The starting design is a nanobody, a single antibody domain of 113 residues, and its target is a putative T6SS immunity periplasmic lipoprotein from Serratia. In its modelled pose it sits against a patch of the target built mostly from strands, with loops at the rim. The structures and binding effects described here are all calculated; nobody has measured them. Residues are numbered straight along each chain as shown.

The target's sequence: MKRIFPLAFPFLLAGCPSIGDRIPVDYPATANLRGGKVCITVQPQGDEKLAGISIYRLDEAQSRTFKFFDPLRDVAPNQCVPDEGYVFTPGQQYHFSVKLVSQKKEQAGEFPSAREFVAEFAVQQEGNQLRLEALRTPR

The starting nanobody's sequence: DVQLQASGGGSVQAGGSLRLSCVASQNVFSFFFLGWYRQVPGSQRERVALIMDDNTDYAGSVEGRFTISRDNAKNSIYLQMNNLKPEDSAVYYCRALSYATYWGQGTQVTVSS

A model of the two together, with the target as the first chain:
């Protein structure tokens, strides 16, 4: 019956760590071909705008290309997310991350106010045409 | 929730250096973006430097003079400011972005001619 007093407090009511930052949840982005080029689309909600992208080959995860958008960019569900001229090589596999931010939610202190969308896909050459194959959509 | 504590501001003559620090109450690996912003009274906060994963981005006015870095073991990010100019005088804020945006308290930097 030693030291029961401290145990009754932290948890039982409010001594817990806040739920704080949760395990990150990625939303699915869609990889498509438009005009023979890779086109990533996402599903913005409310006033969300594009804050940044990150692109890397799955076999070169330490060598990432990224861009912050300042000012924030408009983004629509049927428009290709800008890839800033990134070159996708046939025979390679890619991770394309898109970060959206709601300024309205940030100002109101609402959580979450930012979301990440991810597409993982393979680019393949079939004759004179590219083909994309979705590898996995993060949860 | 997440707390950010900025420090390291002060007064310095033009051409001098300062190093700002920002300590987070939790692991800095969990953030999508970490960065430094500055504000002059009567103006909006402007982006100075950002870090995402292993990549950095700088405002053109500070590129080559300022360096952002992080130390994951200390849950900290830093801004090394070299060759300071009077126009760098501002309140500097650290920012962290994850599933929400978190701001640190400002730290004043004053650069005299």
């Amino acid at each position: 019956m030693k030291r029961i007093f401290p145990l009754a407090f932290p948890f039982l009511l409010a001594g817990c760590p806040s739920i704080g930052d949760r395990i990150p949840v990625d939303y699915p982005a869609t990889a498509n071909l438009r005009g023979g080029k890779v086109c990533i689309t996402v599903q913005p909600q409310g006033d969300e705008k594009l804050a940044g992208i990150s692109i890397y080959r799955l076999d070169e995860a330490q060598s990432r290309t990224f861009k912050f958008f300042d000012p924030l960019r408009d983004v629509a569900p049927n428009q290709c997310v800008p890839d800033e001229g990134y070159v996708f090589t046939p025979g390679q596999q890619y991770h394309f991350s898109v970060k959206l931010v709601s300024q309205k939610k940030e100002q109101a202190g609402e959580f979450p106010s930012a979301r990440e969308f991810v597409a993982e896909f393979a680019v393949q050459q079939e004759g004179n045409q590219l083909r994309l194959e979705a590898l996995r959509t993060p949860r | 929730d997440v707390q950010l504590q900025a420090s390291g501001g002060g007064s310095v003559q033009a051409g001098g250096s300062l190093r700002l620090s920002c300590v987070a109450s939790q692991n800095v690996f969990s953030f999508f973006f970490l960065g430094w912003y500055r504000q002059v009274p009567g103006s909006q906060r402007e982006r100075v430097a950002l870090i995402m994963d292993d990549n950095t981005d700088y405002a053109g006015s500070v590129e080559g003079r300022f360096t952002i870095s992080r130390d994951n073991a200390k849950n900290s990010i830093y801004l090394q400011m070299n060759n300071l100019k009077p126009e760098d005088s501002a309140v500097y804020y650290c920012r962290a972005l994850s599933y929400a945006t978190y701001w640190g308290q400002g730290t004043q930097v004053t650069v005299s001619s």

Three loops of the binder do most of the work. In CDR1, the binder's Phe32 rests on the target's Lys99, and its Phe33 on the target's Phe68. In CDR2, Leu50, Met52 and Asp57 lie against Phe68, with Met52 and Asn55 also touching Phe66, while Asp53 forms a salt bridge with the target's Arg64. In CDR3, Leu97 meets the target's Val101 and Ala114, Tyr99 and Ala100 reach Phe111, and Arg95 and Thr101 engage Glu106. From the framework, the binder's Arg47 pairs with the target's Asp70. This is the first running best, and each round asks about one substitution made on the running best of the moment.

How is binding affected by Y99W, which puts a larger aromatic ring near the tip of CDR3?

Result: Negatively, by prediction, so the starting design remains the running best. Tyr99 lies against the target's Pro24 and Phe111, and its backbone hydrogen-bonds with the backbone of Ser113. With Trp99 the model finds no placement it can trust. The bulkier ring may fit this spot poorly, though without a reliable pose that is only a guess.

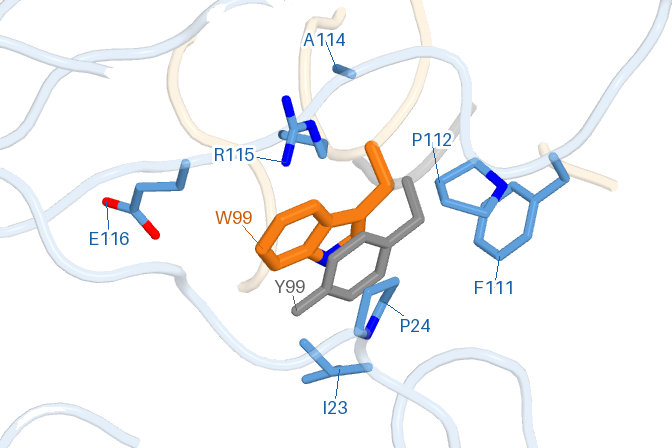
Close-up of Y99W, with the old side chain in grey, the new one in orange and target residues including Pro24, Phe111 and Ala114 in blue. Each close-up shows one of several predicted models, with close polar atoms joined by dashes; the text follows the consensus of the predictions, so the two can differ.

Does F31L, a swap of an aromatic ring for a smaller greasy side chain in CDR1, help or hurt?

Result: It hurts, according to the prediction, and the running best is unchanged. Phe31 has no lasting contact with the target to lose, yet the Leu31 variant has no dependable pose. The contacts don't explain this.

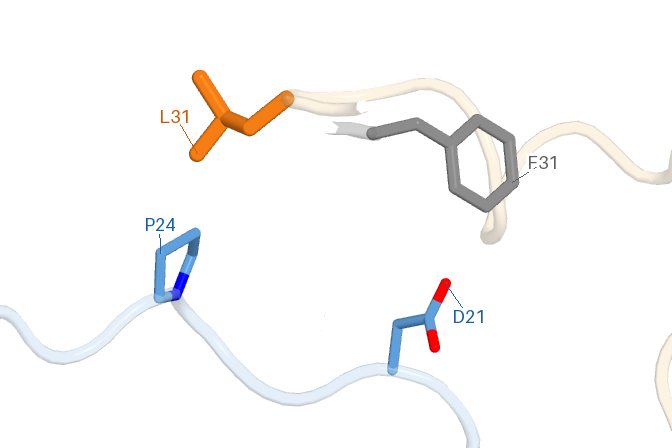
Close-up of F31L, the variant laid onto the earlier design's pose, with the target's Asp21 and Pro24.

Is binding to the target diminished in the S98G variant, where a CDR3 serine loses its side chain?

Result: Yes, diminished, in the model's estimate, and the substitution is not kept. Ser98 only grazes the target's Ala114, so there is little direct contact to give up. Still, the glycine version yields no convincing pose. Glycine makes a loop more flexible, which may be part of the reason.

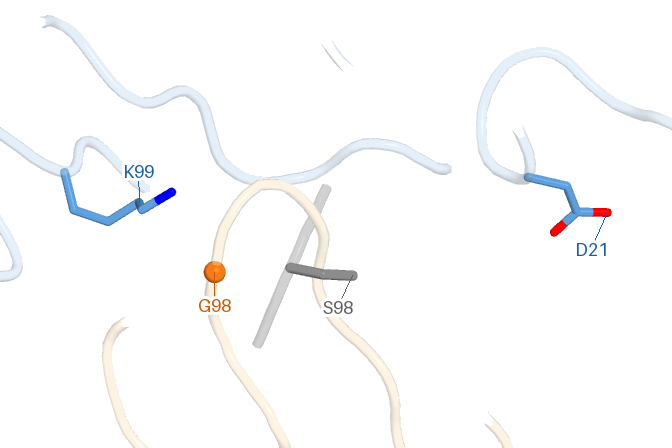
Close-up of S98G, with the target's Asp21 and Lys99.

Comment on whether F33Y, which adds a hydroxyl to a CDR1 ring, favours or disfavours binding to the target.

Result: It is predicted to disfavour binding, so Phe33 stays. That ring sits on the target's Phe68, one greasy aromatic against another. With Tyr33 the model cannot place the binder reliably. The added polar group may be unwelcome beside Phe68.

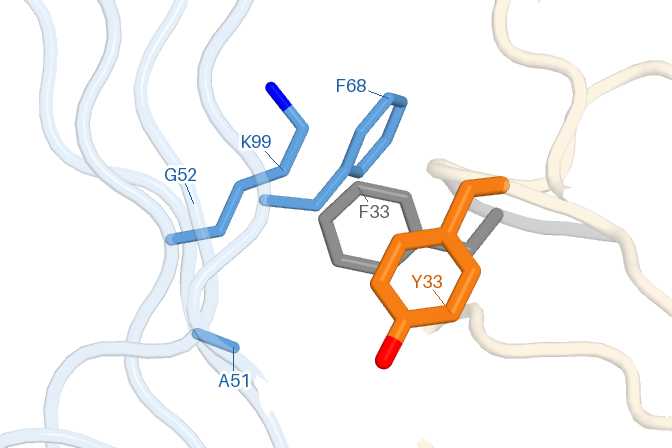
Close-up of F33Y, with target residues including Phe68 and Lys99.

What happens to binding in the Y99L variant, where the CDR3 tyrosine gives way to a smaller side chain with no ring?

Result: It likely stays put, as far as the prediction can tell, and the running best is retained. The pose, however, is a different one. Tyr99's contacts with the target's Pro24, Phe111 and Ser113 are gone, and Leu99 makes only a glancing touch on Gln107. The similar ranking therefore says little about how leucine would do in the original spot.

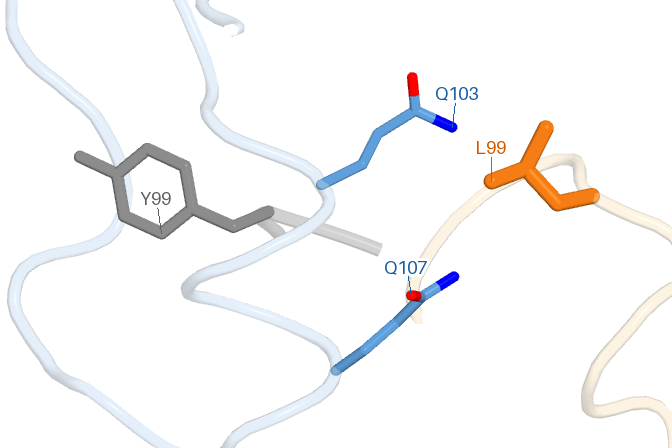
Close-up of Y99L, the old binder laid onto the new pose, with the target's Gln103 and Gln107.

How is binding affected by F29Y, another added hydroxyl, this time at the start of CDR1?

Result: Positively, the model predicts, and F29Y is carried forward in the new running best. Neither Phe29 nor Tyr29 has a steady contact with the target. The one recorded gain is elsewhere: the backbone of the binder's Ser98 now hydrogen-bonds to the target's Lys99. How residue 29 would bring that about is not evident from the contacts.

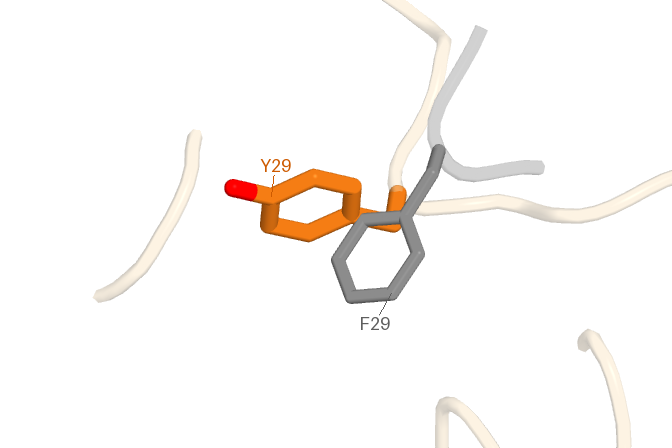
Close-up of F29Y, where no target residue is close enough to be drawn.

Does D57S, which trades a charged CDR2 side chain for a small neutral one, help or hurt?

Result: It hurts, by the model's reckoning, and the running best keeps Asp57. Asp57 rests against the target's Phe68; Ser57 has no steady contact. Changes appear elsewhere too: the binder's Asp53 loses its salt bridge with Arg64 and leans on Phe66 instead, Ser98 loses its backbone hydrogen bond to Lys99, and Tyr99 gains one to Glu116. Serine is probably too short to replace the lost contact.

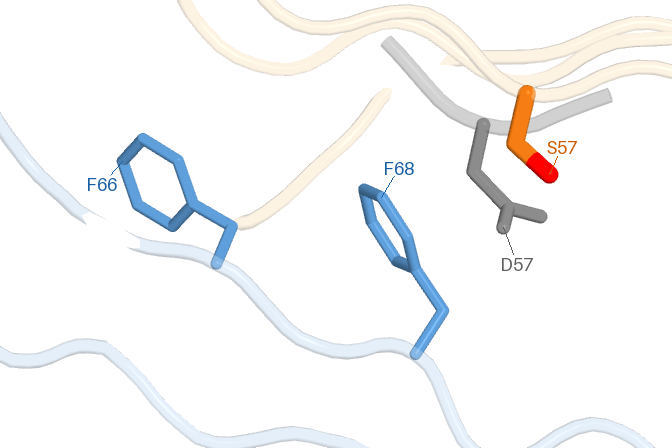
Close-up of D57S, with the target's Phe66 and Phe68.

Is binding to the target diminished in the Y99F variant, which keeps the CDR3 ring but drops its hydroxyl?

Result: Yes, and the predicted loss is large, so Tyr99 stays in the running best. Tyr99 touches the target's Pro24 and Phe111, and its backbone bonds with those of Ser113 and Ala114. Phe99 leaves the model without a credible pose. The missing hydroxyl is the only chemical difference, but no contact recorded for it in the running best explains so big a drop.

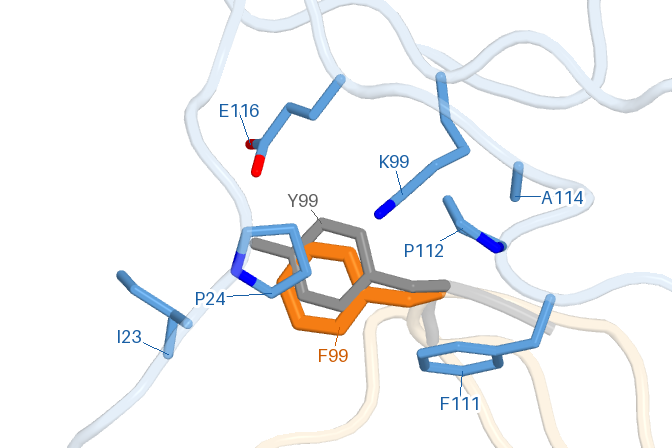
Close-up of Y99F, with target residues including Pro24, Phe111 and Ala114.

Comment on whether N55T, a less polar side chain in CDR2, favours or disfavours binding to the target.

Result: It favours binding, the prediction says, and N55T joins F29Y in the running best. Asn55 touches the target's Phe66, and its side chain hydrogen-bonds to the backbone of Arg64. Thr55 gives up that hydrogen bond and keeps Phe66. Threonine's methyl group may suit the aromatic neighbour better than asparagine's amide does.

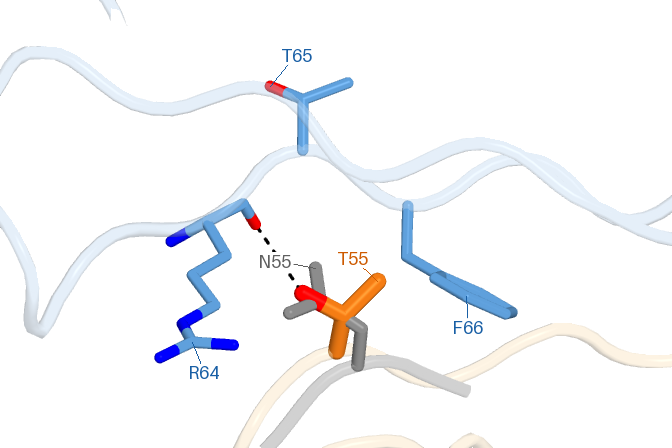
Close-up of N55T, with the target's Arg64, Thr65 and Phe66.

What happens to binding in the S98G variant, now that the substitution is tried on the newer running best?

Result: It likely stays put, in the model's view, and the running best keeps Ser98. The backbone hydrogen bond from residue 98 to the target's Lys99 survives, as it can, since glycine still has its backbone. The binder's Phe32 also picks up the target's Ser54, with no clear benefit.

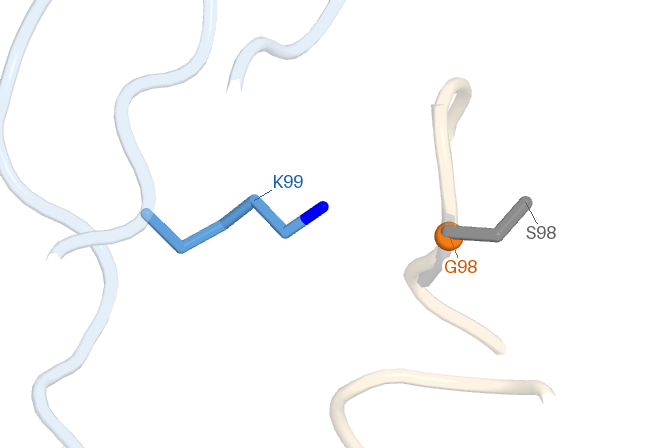
Close-up of S98G on the newer design, with the target's Lys99.

How is binding affected by L97I, a swap between two greasy side chains of equal size in CDR3?

Result: Negatively, with a large predicted drop, and the running best is untouched. Leu97 lies on the target's Lys99 and Val101. Ile97 gives no pose the model can stand behind. Isoleucine branches closer to the backbone, so the side chain's shape, and not just its greasiness, may matter here.

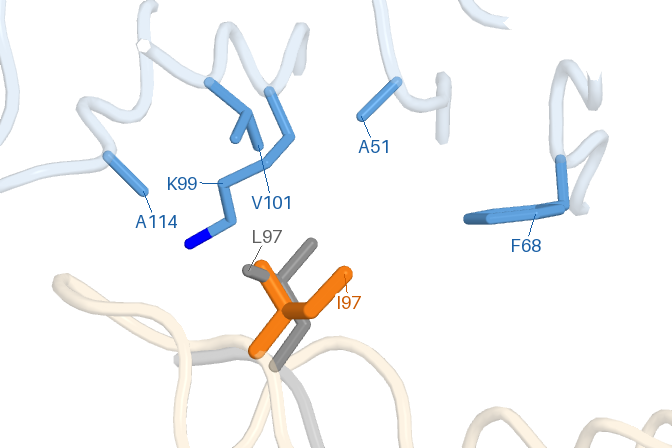
Close-up of L97I, with target residues including Lys99, Val101 and Ala114.

Does M52A, which cuts a long CDR2 side chain down to a single methyl, help or hurt?

Result: It helps, and by a large predicted margin, so M52A enters the running best. Met52 touches the target's Phe66; the smaller Ala52 touches both Phe66 and Phe68. Around it, the binder's Phe32 gains Ser54, Thr55 gains Phe68, and Tyr99 gains a hydrogen bond to Asp26. A likely reading is that the smaller side chain lets the binder settle closer.

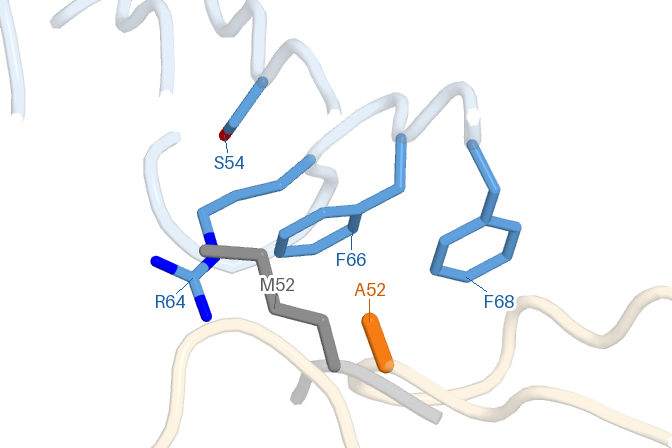
Close-up of M52A, with the target's Ser54, Arg64, Phe66 and Phe68.

Is binding to the target diminished in the T55I variant, which makes that CDR2 position greasier still?

Result: No, it is predicted to be undiminished, though no better either, and the running best keeps Thr55. Both side chains lie against the target's Phe66 and Phe68. Threonine's methyl may already supply most of what these rings can use.

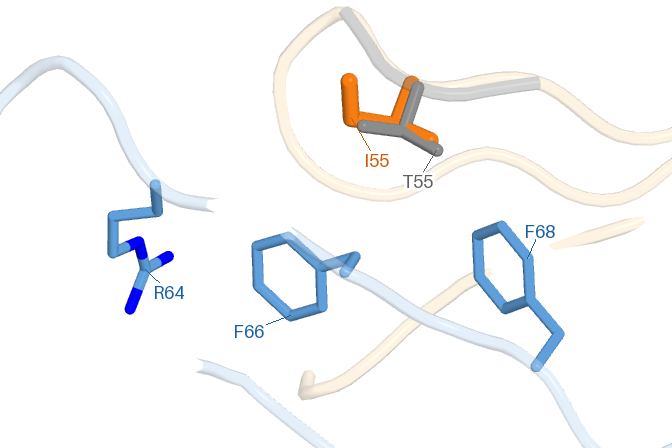
Close-up of T55I, with the target's Arg64, Phe66 and Phe68.

Comment on whether D53N, which removes a negative charge from CDR2, favours or disfavours binding to the target.

Result: It does neither, on the model's estimate, and Asp53 is retained. Asp53 has a salt bridge with the target's Arg64 and touches Phe66. Asn53, being neutral, loses the bridge but keeps Phe66. The bridge seems to add little to the predicted binding.

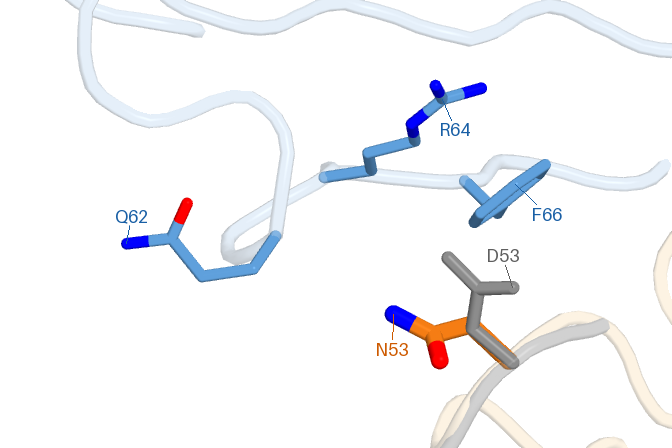
Close-up of D53N, with the target's Gln62, Arg64 and Phe66.

What happens to binding in the A52F variant, where a large ring takes the place of the small CDR2 alanine?

Result: It likely goes down, with a large predicted loss, and Ala52 stays. Phe52 still reaches the target's Phe66 and Phe68 and adds Arg64, but the pose shifts, and the binder's Phe32 loses the target's Gly52, Ile53 and Ser54. The ring is probably too big for the space, so its extra contact comes at the expense of others.

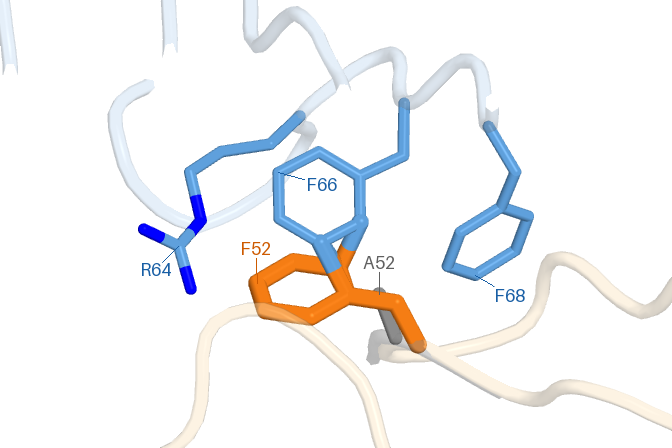
Close-up of A52F, with the target's Arg64, Phe66 and Phe68.

How is binding affected by Y99W when it is made on this later running best?

Result: It isn't, really, the model suggests, and Tyr99 is kept. Trp99 loses the hydrogen bond to the target's Asp26 but holds on to Pro24, Phe111 and the backbone bonds with Ser113 and Ala114. It also touches Val25, Arg115 and Glu116. The larger ring's added contact may roughly offset the lost hydrogen bond.

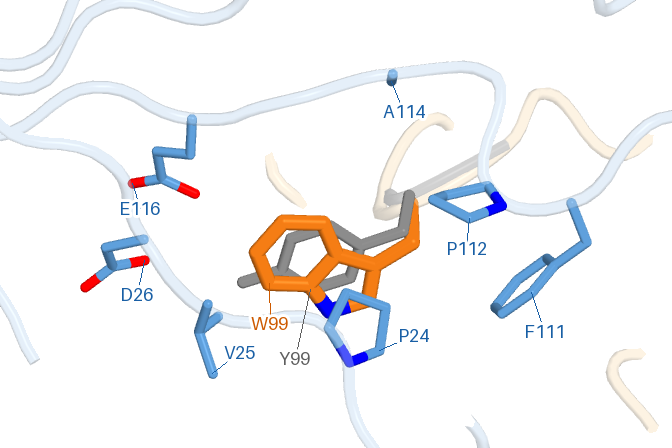
Close-up of Y99W on the later design, with target residues including Pro24, Asp26, Phe111 and Glu116.

Does L97S, a small polar side chain in place of the CDR3 leucine, help or hurt?

Result: It hurts, and the predicted damage is large, so Leu97 remains. The contacts with the target's Lys99 and Val101 vanish, the binder takes up a different pose, and Ser97 merely brushes Asp70. Serine is likely too small and too polar to do leucine's job.

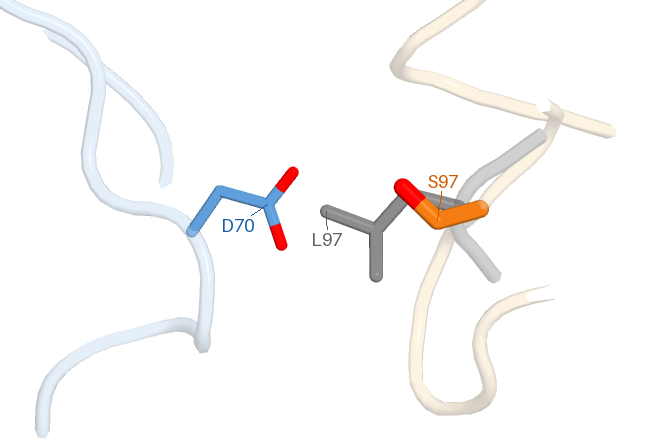
Close-up of L97S, the old binder laid onto the new pose, with the target's Asp70.

Is binding to the target diminished in the D53E variant, which keeps the CDR2 charge on a longer side chain?

Result: No, it is undiminished in the prediction, but not improved, and the running best stands. Glu53 keeps both the salt bridge with the target's Arg64 and the contact with Phe66, and lies along Arg64 as well. Since the charge is the same, little change is unsurprising.

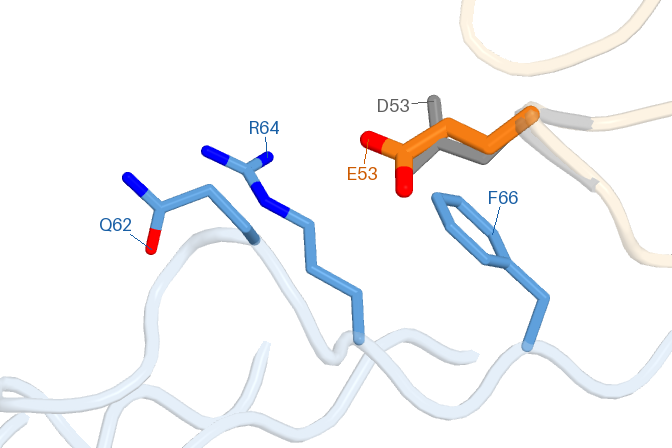
Close-up of D53E, with the target's Gln62, Arg64 and Phe66.

The overall best is therefore the design carrying F29Y/N55T/M52A, predicted to bind far better than the starting one. In its modelled pose, the binder's Phe32 reaches the target's Gly52, Ile53, Ser54, Phe66 and Lys99, and its Arg95 now pairs with Asp70 instead of Glu106.

The final nanobody's sequence: DVQLQASGGGSVQAGGSLRLSCVASQNVYSFFFLGWYRQVPGSQRERVALIADDTTDYAGSVEGRFTISRDNAKNSIYLQMNNLKPEDSAVYYCRALSYATYWGQGTQVTVSS

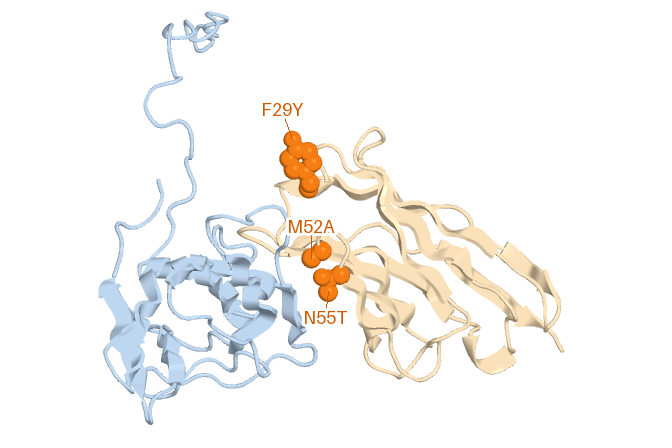
The whole final complex, with the target in pale blue, the binder in pale orange and the side chains that differ from the start as orange spheres.

What does this target want from a binder? The predictions favour a close, mostly greasy fit over its Phe66 and Phe68. Position 52 of the binder should be small: alanine does far better than methionine, and phenylalanine far worse than alanine. Position 55 suits threonine better than asparagine, and isoleucine does equally well. Position 57 favours aspartate over serine, and position 33 a plain phenylalanine over tyrosine.

In CDR3, position 97 calls for leucine beside the target's Lys99 and Val101; both isoleucine and serine are predicted to cost a great deal. Position 99 is best left as tyrosine. Phenylalanine fares far worse there, tryptophan is harmful on the starting design but neutral on a later one, and leucine holds level only in a different pose. Glycine at 98 likewise depends on the background, so a verdict reached on one design may not carry over to another.

Charge at position 53 appears optional, since aspartate, asparagine and glutamate rank alike. Positions 29 and 31 matter in the predictions without steadily touching the target, favouring tyrosine and phenylalanine respectively, for reasons the contacts don't show. The binder's Phe32, Arg47, Arg95 and Thr101 also line the interface, but they are never varied here, so their importance remains untested. Above all, the predictions advise against crowding position 52 or altering Leu97.